Mutations in a minibinder designed against an EthD family protein

Target, an EthD family protein from Arcobacteraceae: MINVSVMYPNSADVKFNKEYYCNKHIPLISQLLGDAIKDIQVSFGLVGASIDEAPAFIAMVFMTFDSIEAFQTAFGPHAQRLVNDIPNYTNAQAQIQISEIASK

Starting minibinder, 91 residues: SKEKKKLDKALESFDEMMKNFFKEFKEKYGDGGEEFKKIMKELKEMFKERAENKDEEEKKYIIAQFFLAYIQLYSEFLQIYQKKKKEKAKQ

This is the structural model for those sequences.
């Protein structure tokens, strides 16, 4: 199984609409990708690792798929709609990574 | 083989993704769509050359990297051109 991580970097000028993300964007992902998503977790940054340090990422989502190909097959047809929705909730440029899930 | 069939389906999905992104960008942003097309064509060629003479497992990761790079670059272009559109509307 693999994990697709989407992380939104924090910055002085970042804007992130948490209500829209949780109530509009995430449900849209689930609706469009359906059963291809085996698990999904959303988190918002609280603190960094040093004194008074802001979190490196203001928001993150971790999605589980059976394989890289399962992700590509499910996401590809809907990518335009999902990526076009990003400006509705943030001005951050997302960082995306695919990882192998080694343990839980 | 089942592995090749899964990879072929992923490649079809990727081609559809590229066509849809390109079509919408051209319709909404005009010249920005042609710039996007040129950069994406160059990116695709770089990944094809990197995939040459690689086994199927290595090709799978190279294609996955290209898939992510394409999405990320589209998102960057989208933000740039939406900002330009808003600034032009204020004039």
């Amino acid at each position: 199984m693999i994990n697709v991580s989407v992380m939104y970097p924090n910055s002085a000028d970042v804007k992130f609409n948490k209500e829209y993300y949780c109530n509009k964007h995430i449900p849209l992902i689930s609706q469009l990708l359906g059963d291809a998503i085996k698990d999904i977790q959303v988190s918002f940054g609280l603190v960094g690792a040093s004194i008074d340090e802001a979190p490196a990422f203001i928001a993150m989502v971790f999605m589980t798929f059976d394989s890289i190909e399962a992700f590509q097959t499910a996401f590809g047809p809907h990518a335009q709609r999902l990526v076009n929705d990003i400006p509705n909730y943030t001005n951050a440029q997302a960082q995306i990574q695919i990882s192998e899930i080694a343990s839980k | 083989s089942k592995e090749k069939k899964k990879l072929d389906k992923a490649l079809e999905s990727f081609d559809e993704m590229m066509k849809n992104f390109f079509k919408e960008f051209k319709e909404k942003y005009g010249d920005g769509g042609e710039e996007f097309k040129k950069i994406m064509k160059e990116l695709k060629e770089m990944f094809k050359e990197r995939a040459e003479n690689k086994d199927e497992e290595e090709k799978k990761y190279i294609i996955a990297q290209f898939f992510l790079a394409y999405i990320q670059l589209y998102s960057e272009f989208l933000q740039i051109y939406q900002k330009k559109k808003k600034e032009k509307a204020k004039q």

The site comprises a helical stretch of the target from I68 to P87, a loop from N91 to A94 and a strand from Q95 to I98. Binder helix 1 lies along the helical stretch, while helix 3 spans all three elements. The structures are computed, so every effect on binding is a prediction rather than a measurement. Each design is made from, and compared with, the working design, the best so far. Residues belong to the binder unless labeled as the target's.

Design 1, K6R/L7Y/S75L, is a poorer predicted binder than the start. R6 lies against target E69 as the lysine did, and Y7 finds no steady partner. L75 packs against target V83 and I86, which serine only grazed, but this added hydrophobic contact does not yield a net gain.

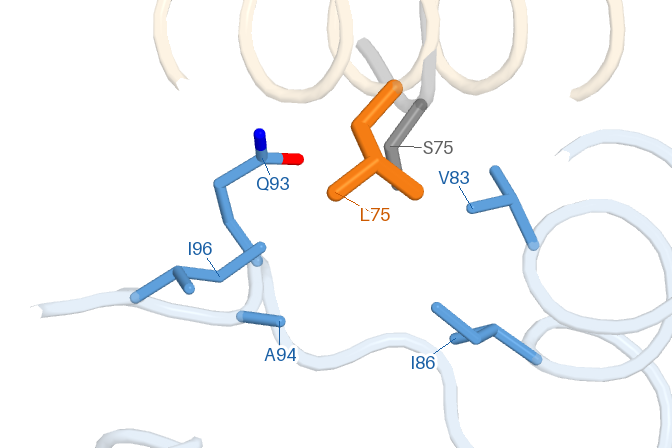
S75L beside target V83, I86 and Q93, with the old side chain gray, the new one orange and target residues blue. Throughout, dashed lines are the polar contacts of just the one model drawn; the description keeps to bonds found in a majority of the models.

In design 2, I63N, predicted affinity increases. Both isoleucine and asparagine at this helix 3 position only brush target Q72, so the contacts do not explain the gain. This becomes the working design.

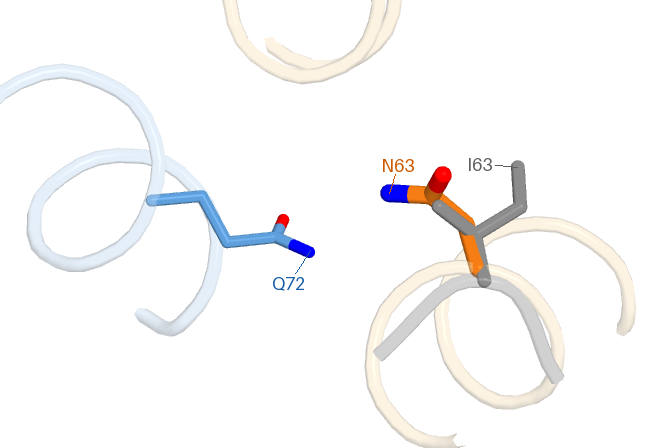
I63N beside target Q72.

Design 3, E16I/F21Y, has a negative predicted effect. I16 loses the glutamate's contact with target P77. F21 rested on target A79, Q80 and V83, whereas Y21 hardly reaches Q80, perhaps because its hydroxyl fits poorly against this largely nonpolar patch.

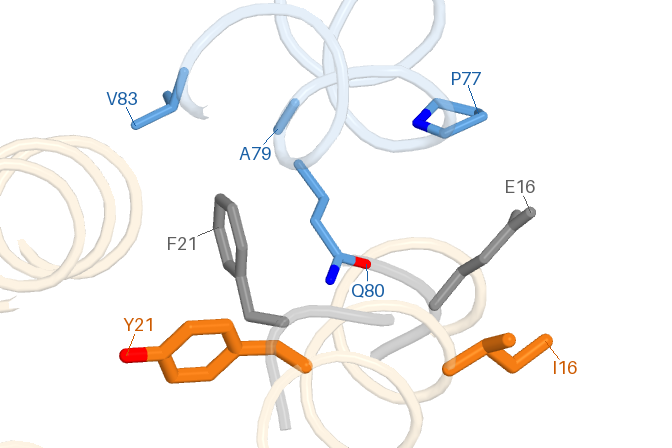
E16I/F21Y with target P77, A79, Q80 and V83.

With E16D/N20F, design 4, predicted affinity decreases. F20 takes up the contact with target P77 that the shorter D16 gives up. However, A10 leaves target E69 and Q72, and S13 stops packing against target T73, suggesting that helix 1 shifts.

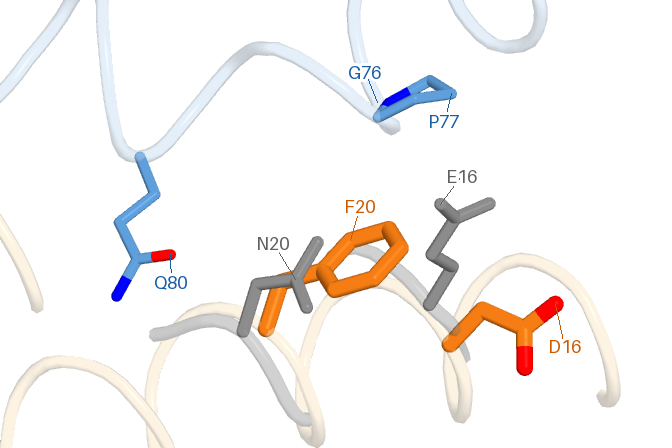
E16D/N20F with target G76, P77 and Q80.

Design 5, N20I/E76R, is predicted to be damaging. I20 remains at the margin near target Q80, and R76 meets target Q93 as glutamate did. The clearer losses lie earlier in helix 1, including the hydrogen bond from S13 to the backbone of target Q72.

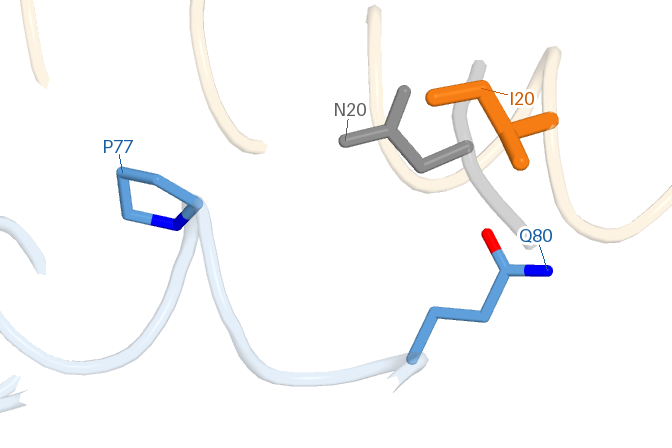
N20I near target P77 and Q80.

Design 6, K6N/F21Q/Y74I, is a much poorer predicted binder. N6 no longer lies against target E69, and Q21 trades the ring's packing for a hydrogen bond to target N84. I74 still touches target V83 but has no hydroxyl to bond with N84. Any of these changes may contribute.

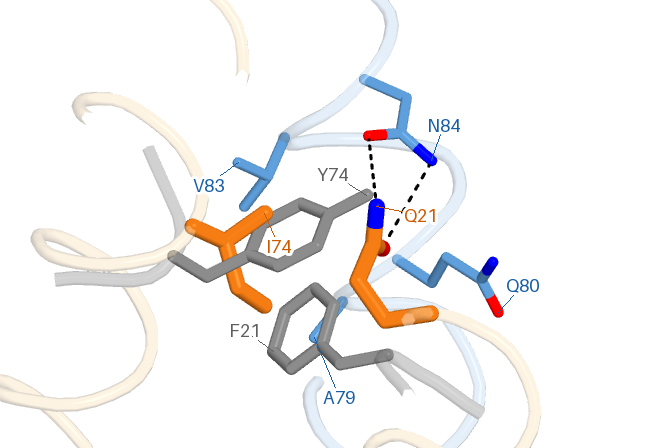
F21Q/Y74I with target A79, Q80, V83 and N84.

For design 7, L68T/Q79H, the predicted effect is negative. L68 covered target I96, Q97 and I98, but the smaller, more polar threonine reaches only I96. H79 keeps the bond to the backbone of target A92 and adds packing around the loop, while losing glutamine's bond to target Q93.

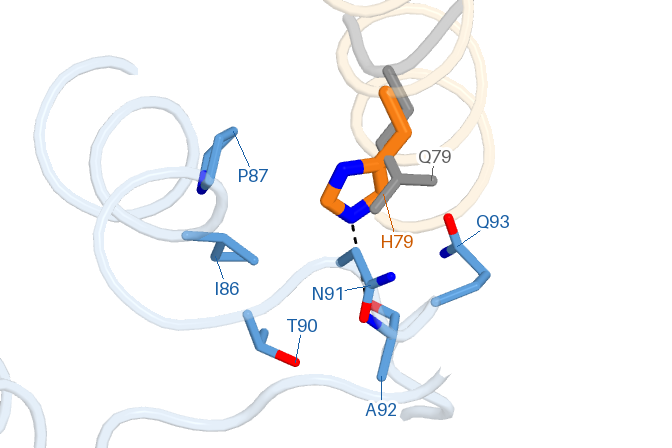
Q79H with target P87, N91, A92 and Q93.

Predicted affinity decreases sharply in design 8, A10L/F21H/L68M. M68 retains the strand contacts and adds target F71, so the damage more plausibly comes from helix 1. There, L10 loses alanine's close fit against target E69 and Q72, and H21 keeps target Q80 but not the nonpolar A79 and V83.

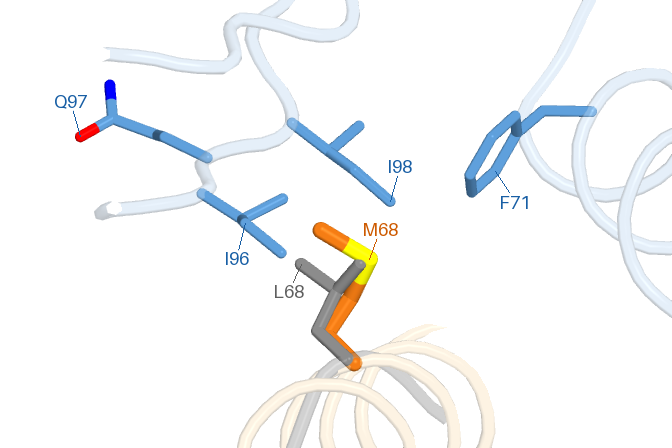
L68M with target F71, I96, Q97 and I98.

Design 9, Y61T/L68Y/Y74R, is predicted to be severely damaging. The mutations replace the residues that met target I68, the strand, and V83 and N84, respectively. The modeled complex is too uncertain to assign new contacts or single out a cause.

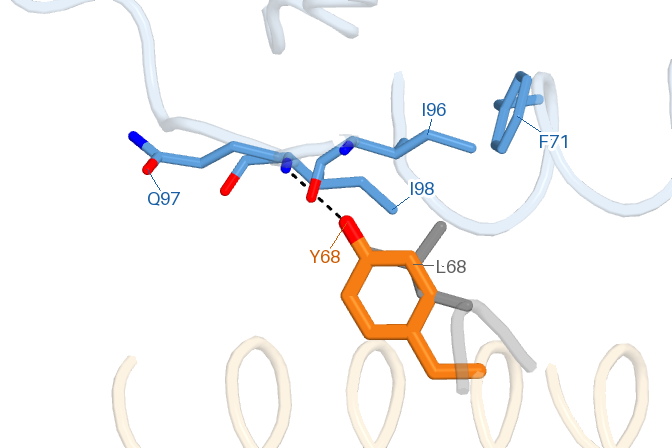
L68Y with target F71, I96, Q97 and I98.

Design 10, E24R/L68V/E76M, is a poorer predicted binder. R24 forfeits the carboxylate's hydrogen bonds to target Q80 and N84, suggesting that these amides suit an acceptor here. V68 holds target I96 and I98 but misses Q97, while M76 preserves the contact with target Q93.

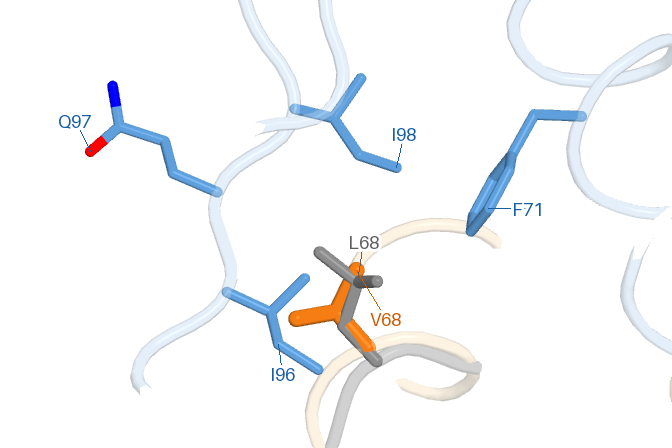
L68V with target F71, I96, Q97 and I98.

In design 11, A10R alone decreases predicted affinity. Arginine still packs against target E69 and Q72, but forms no salt bridge with the glutamate. S13 loses its hold on target Q72 and T73, and F21 leaves target V83. As with leucine, the extra bulk may push helix 1 away.

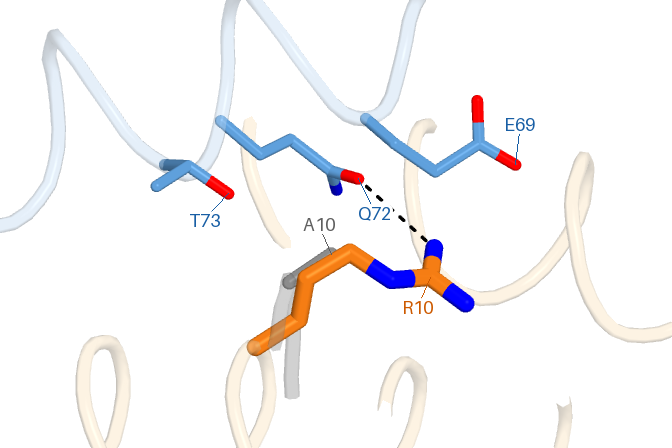
A10R with target E69, Q72 and T73.

The predicted effect of F67Y, design 12, is negative. Phenylalanine sits against target F71, Q72 and F75, whereas tyrosine retains only Q72. The added hydroxyl probably cannot be accommodated among the target's aromatic rings.

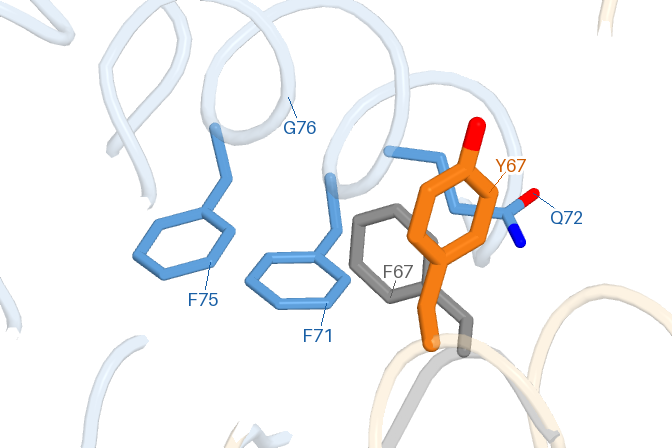
F67Y with target F71, Q72, F75 and G76.

Design 13, F67L, causes a large decrease in predicted affinity, and no reliable binding arrangement emerges. Leucine is hydrophobic but smaller and not flat. Together with the tyrosine result, this suggests that target F71 and F75 call for the shape of a plain phenyl ring.

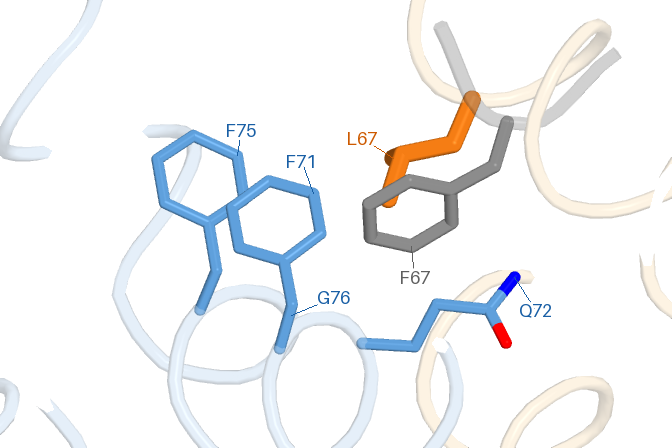
F67L with target F71, Q72, F75 and G76.

Design 14, M17L/F67L/Y74W, is a far poorer predicted binder, again with an uncertain placement on the target. M17 had covered target G76 and A79, and Y74 had bonded to target N84. Because F67L alone produces such an outcome, little can be inferred about the other mutations.

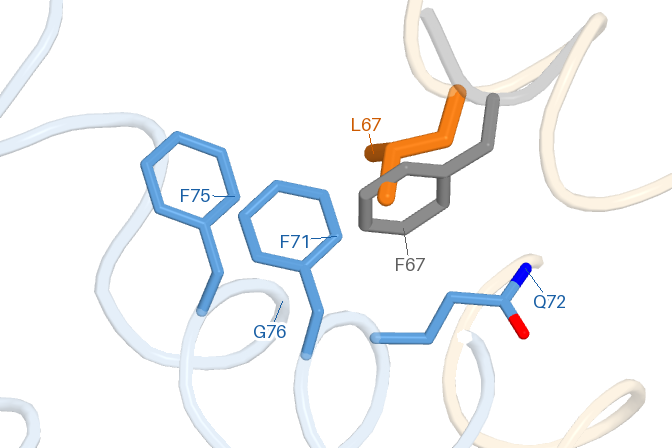
F67L, in the M17L/F67L/Y74W design, with target F71, Q72, F75 and G76.

Design 15, K6E/S75Q, is predicted to be advantageous. Q75 keeps the hydrogen bond that serine makes to target Q93 in the working design, packs against target V83 and I86, and bonds to the backbone of target A92 and A94. Leucine offered the packing but cannot form those bonds. E6 gains a hydrogen bond to target S67, despite lying near the like-charged target E69. Either mutation may contribute, and both are carried forward.

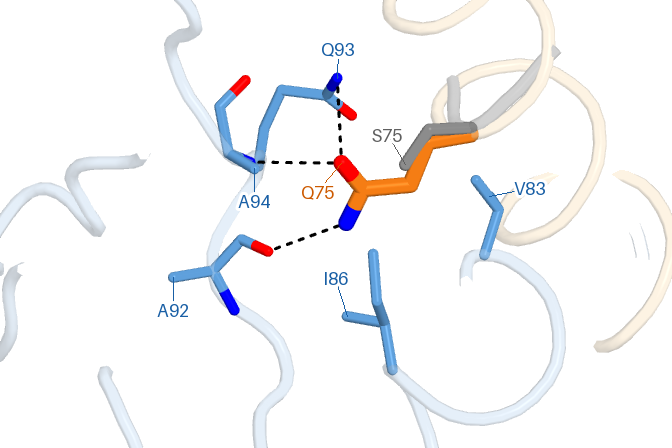
S75Q with target V83, I86, A92, Q93 and A94.

With F14I/F21M/E24D, design 16, predicted affinity increases. M21 stays on target A79 and Q80, though not V83, and D24 preserves the bonds to target Q80 and N84 with a shorter side chain. I14 only skims target Q72, which phenylalanine did not steadily reach, and Y74 gains contact with target Q80. These small changes do not clearly explain the improvement. All three mutations join the working design.

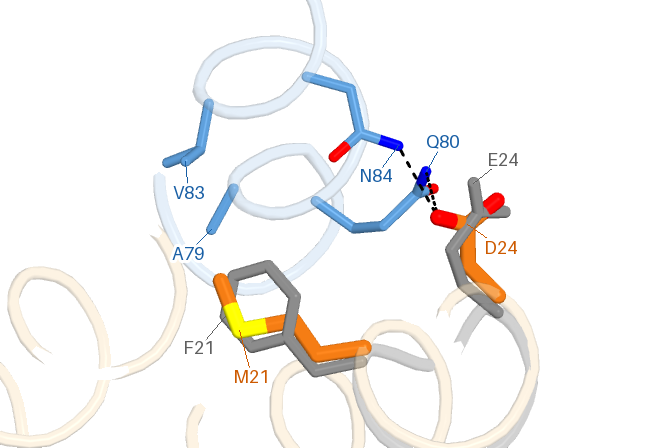
F21M/E24D with target A79, Q80, V83 and N84.

Design 17, A10Q/I39K/Y61L, has a negative predicted effect. Q10 bonds to target Q72 but loses alanine's packing, and S13 loses its contacts, consistent with crowding at position 10. L61 makes only glancing contact with target I68, where tyrosine packed. Position 39, in helix 2, stays away from the target.

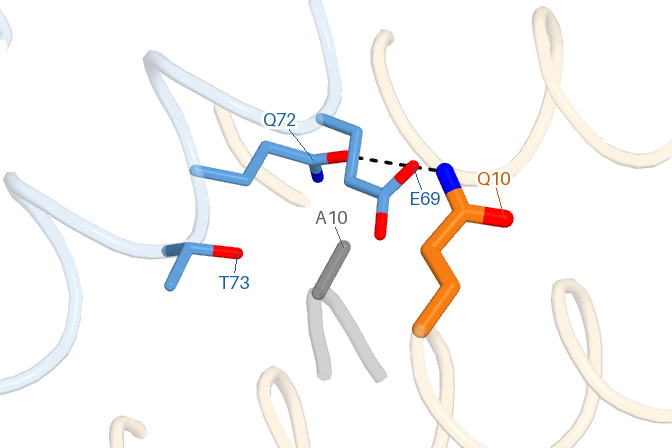
A10Q with target E69, Q72 and T73.

Design 18, L7K/M21L/Q72H, is a poorer predicted binder. K7 remains peripheral and L21 keeps methionine's partners. The main change is at binder position 72, where histidine turns to target Q93 and A94, abandoning glutamine's packing and backbone bond at target I96. Looser attachment to the strand may account for the decrease.

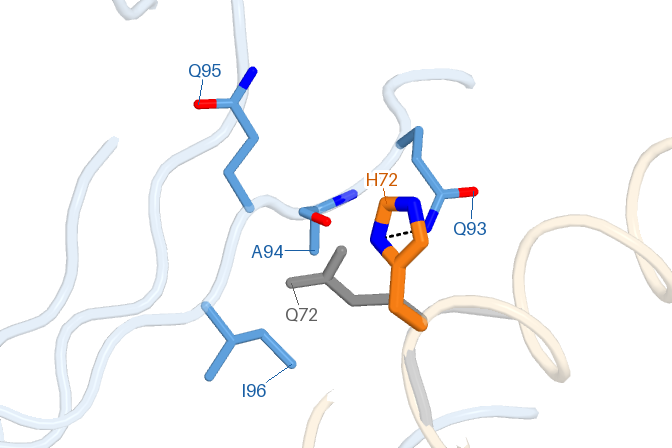
Binder mutation Q72H with target Q93, A94, Q95 and I96.

For design 19, S13A/A64G/E76K, the predicted effect is positive. A13 gives up serine's bonds to the backbone of target Q72 and G76, but keeps target T73 and adds P77, so close packing may matter more here than hydrogen bonding. G64 remains marginal, and K76 largely withdraws from target Q93. The mutations are retained together, their separate effects unresolved.

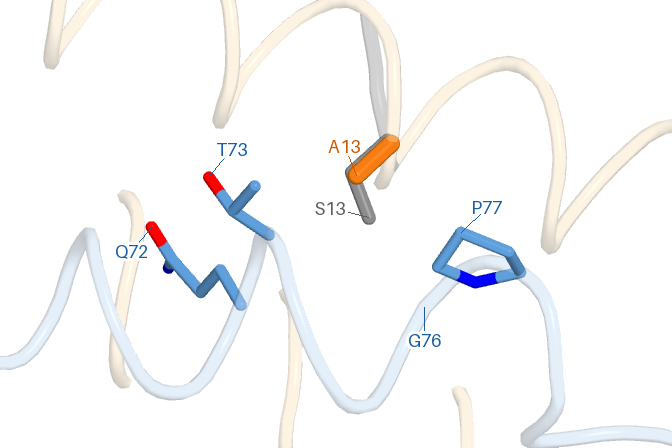
S13A with target Q72, T73, G76 and P77.

Design 19 is the best overall, a far better predicted binder than the start, and its interface is modeled with confidence. It carries K6E/S13A/F14I/F21M/E24D/I63N/A64G/S75Q/E76K.

Final sequence: SKEKKELDKALEAIDEMMKNMFKDFKEKYGDGGEEFKKIMKELKEMFKERAENKDEEEKKYINGQFFLAYIQLYQKFLQIYQKKKKEKAKQ

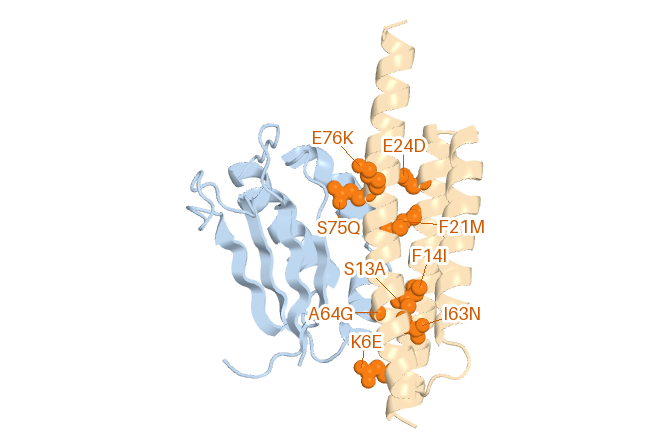
The final complex, with the target pale blue, the binder pale orange and side chains that differ from the start shown as orange spheres.

For this target, the predictions favor a hydrophobic center on helix 3, with phenylalanine at binder position 67 against target F71 and F75, leucine at 68 on the strand and tyrosine at 61 on target I68. Around it, they favor side chains that both pack and hydrogen bond: binder Q72 at target I96, Y74 at target V83 and N84, and Q75 at the target loop. Helix 1 fares best with small residues at 10 and 13, methionines at 17 and 21 over target A79, and an acidic residue at 24 facing target Q80 and N84.

The predictions most directly disfavor tyrosine or leucine at 67 and a bulky residue at 10. More tentatively, since these mutations come in combinations, they argue against polar residues at 21, smaller residues at 68, arginine at 24 and replacing Y74.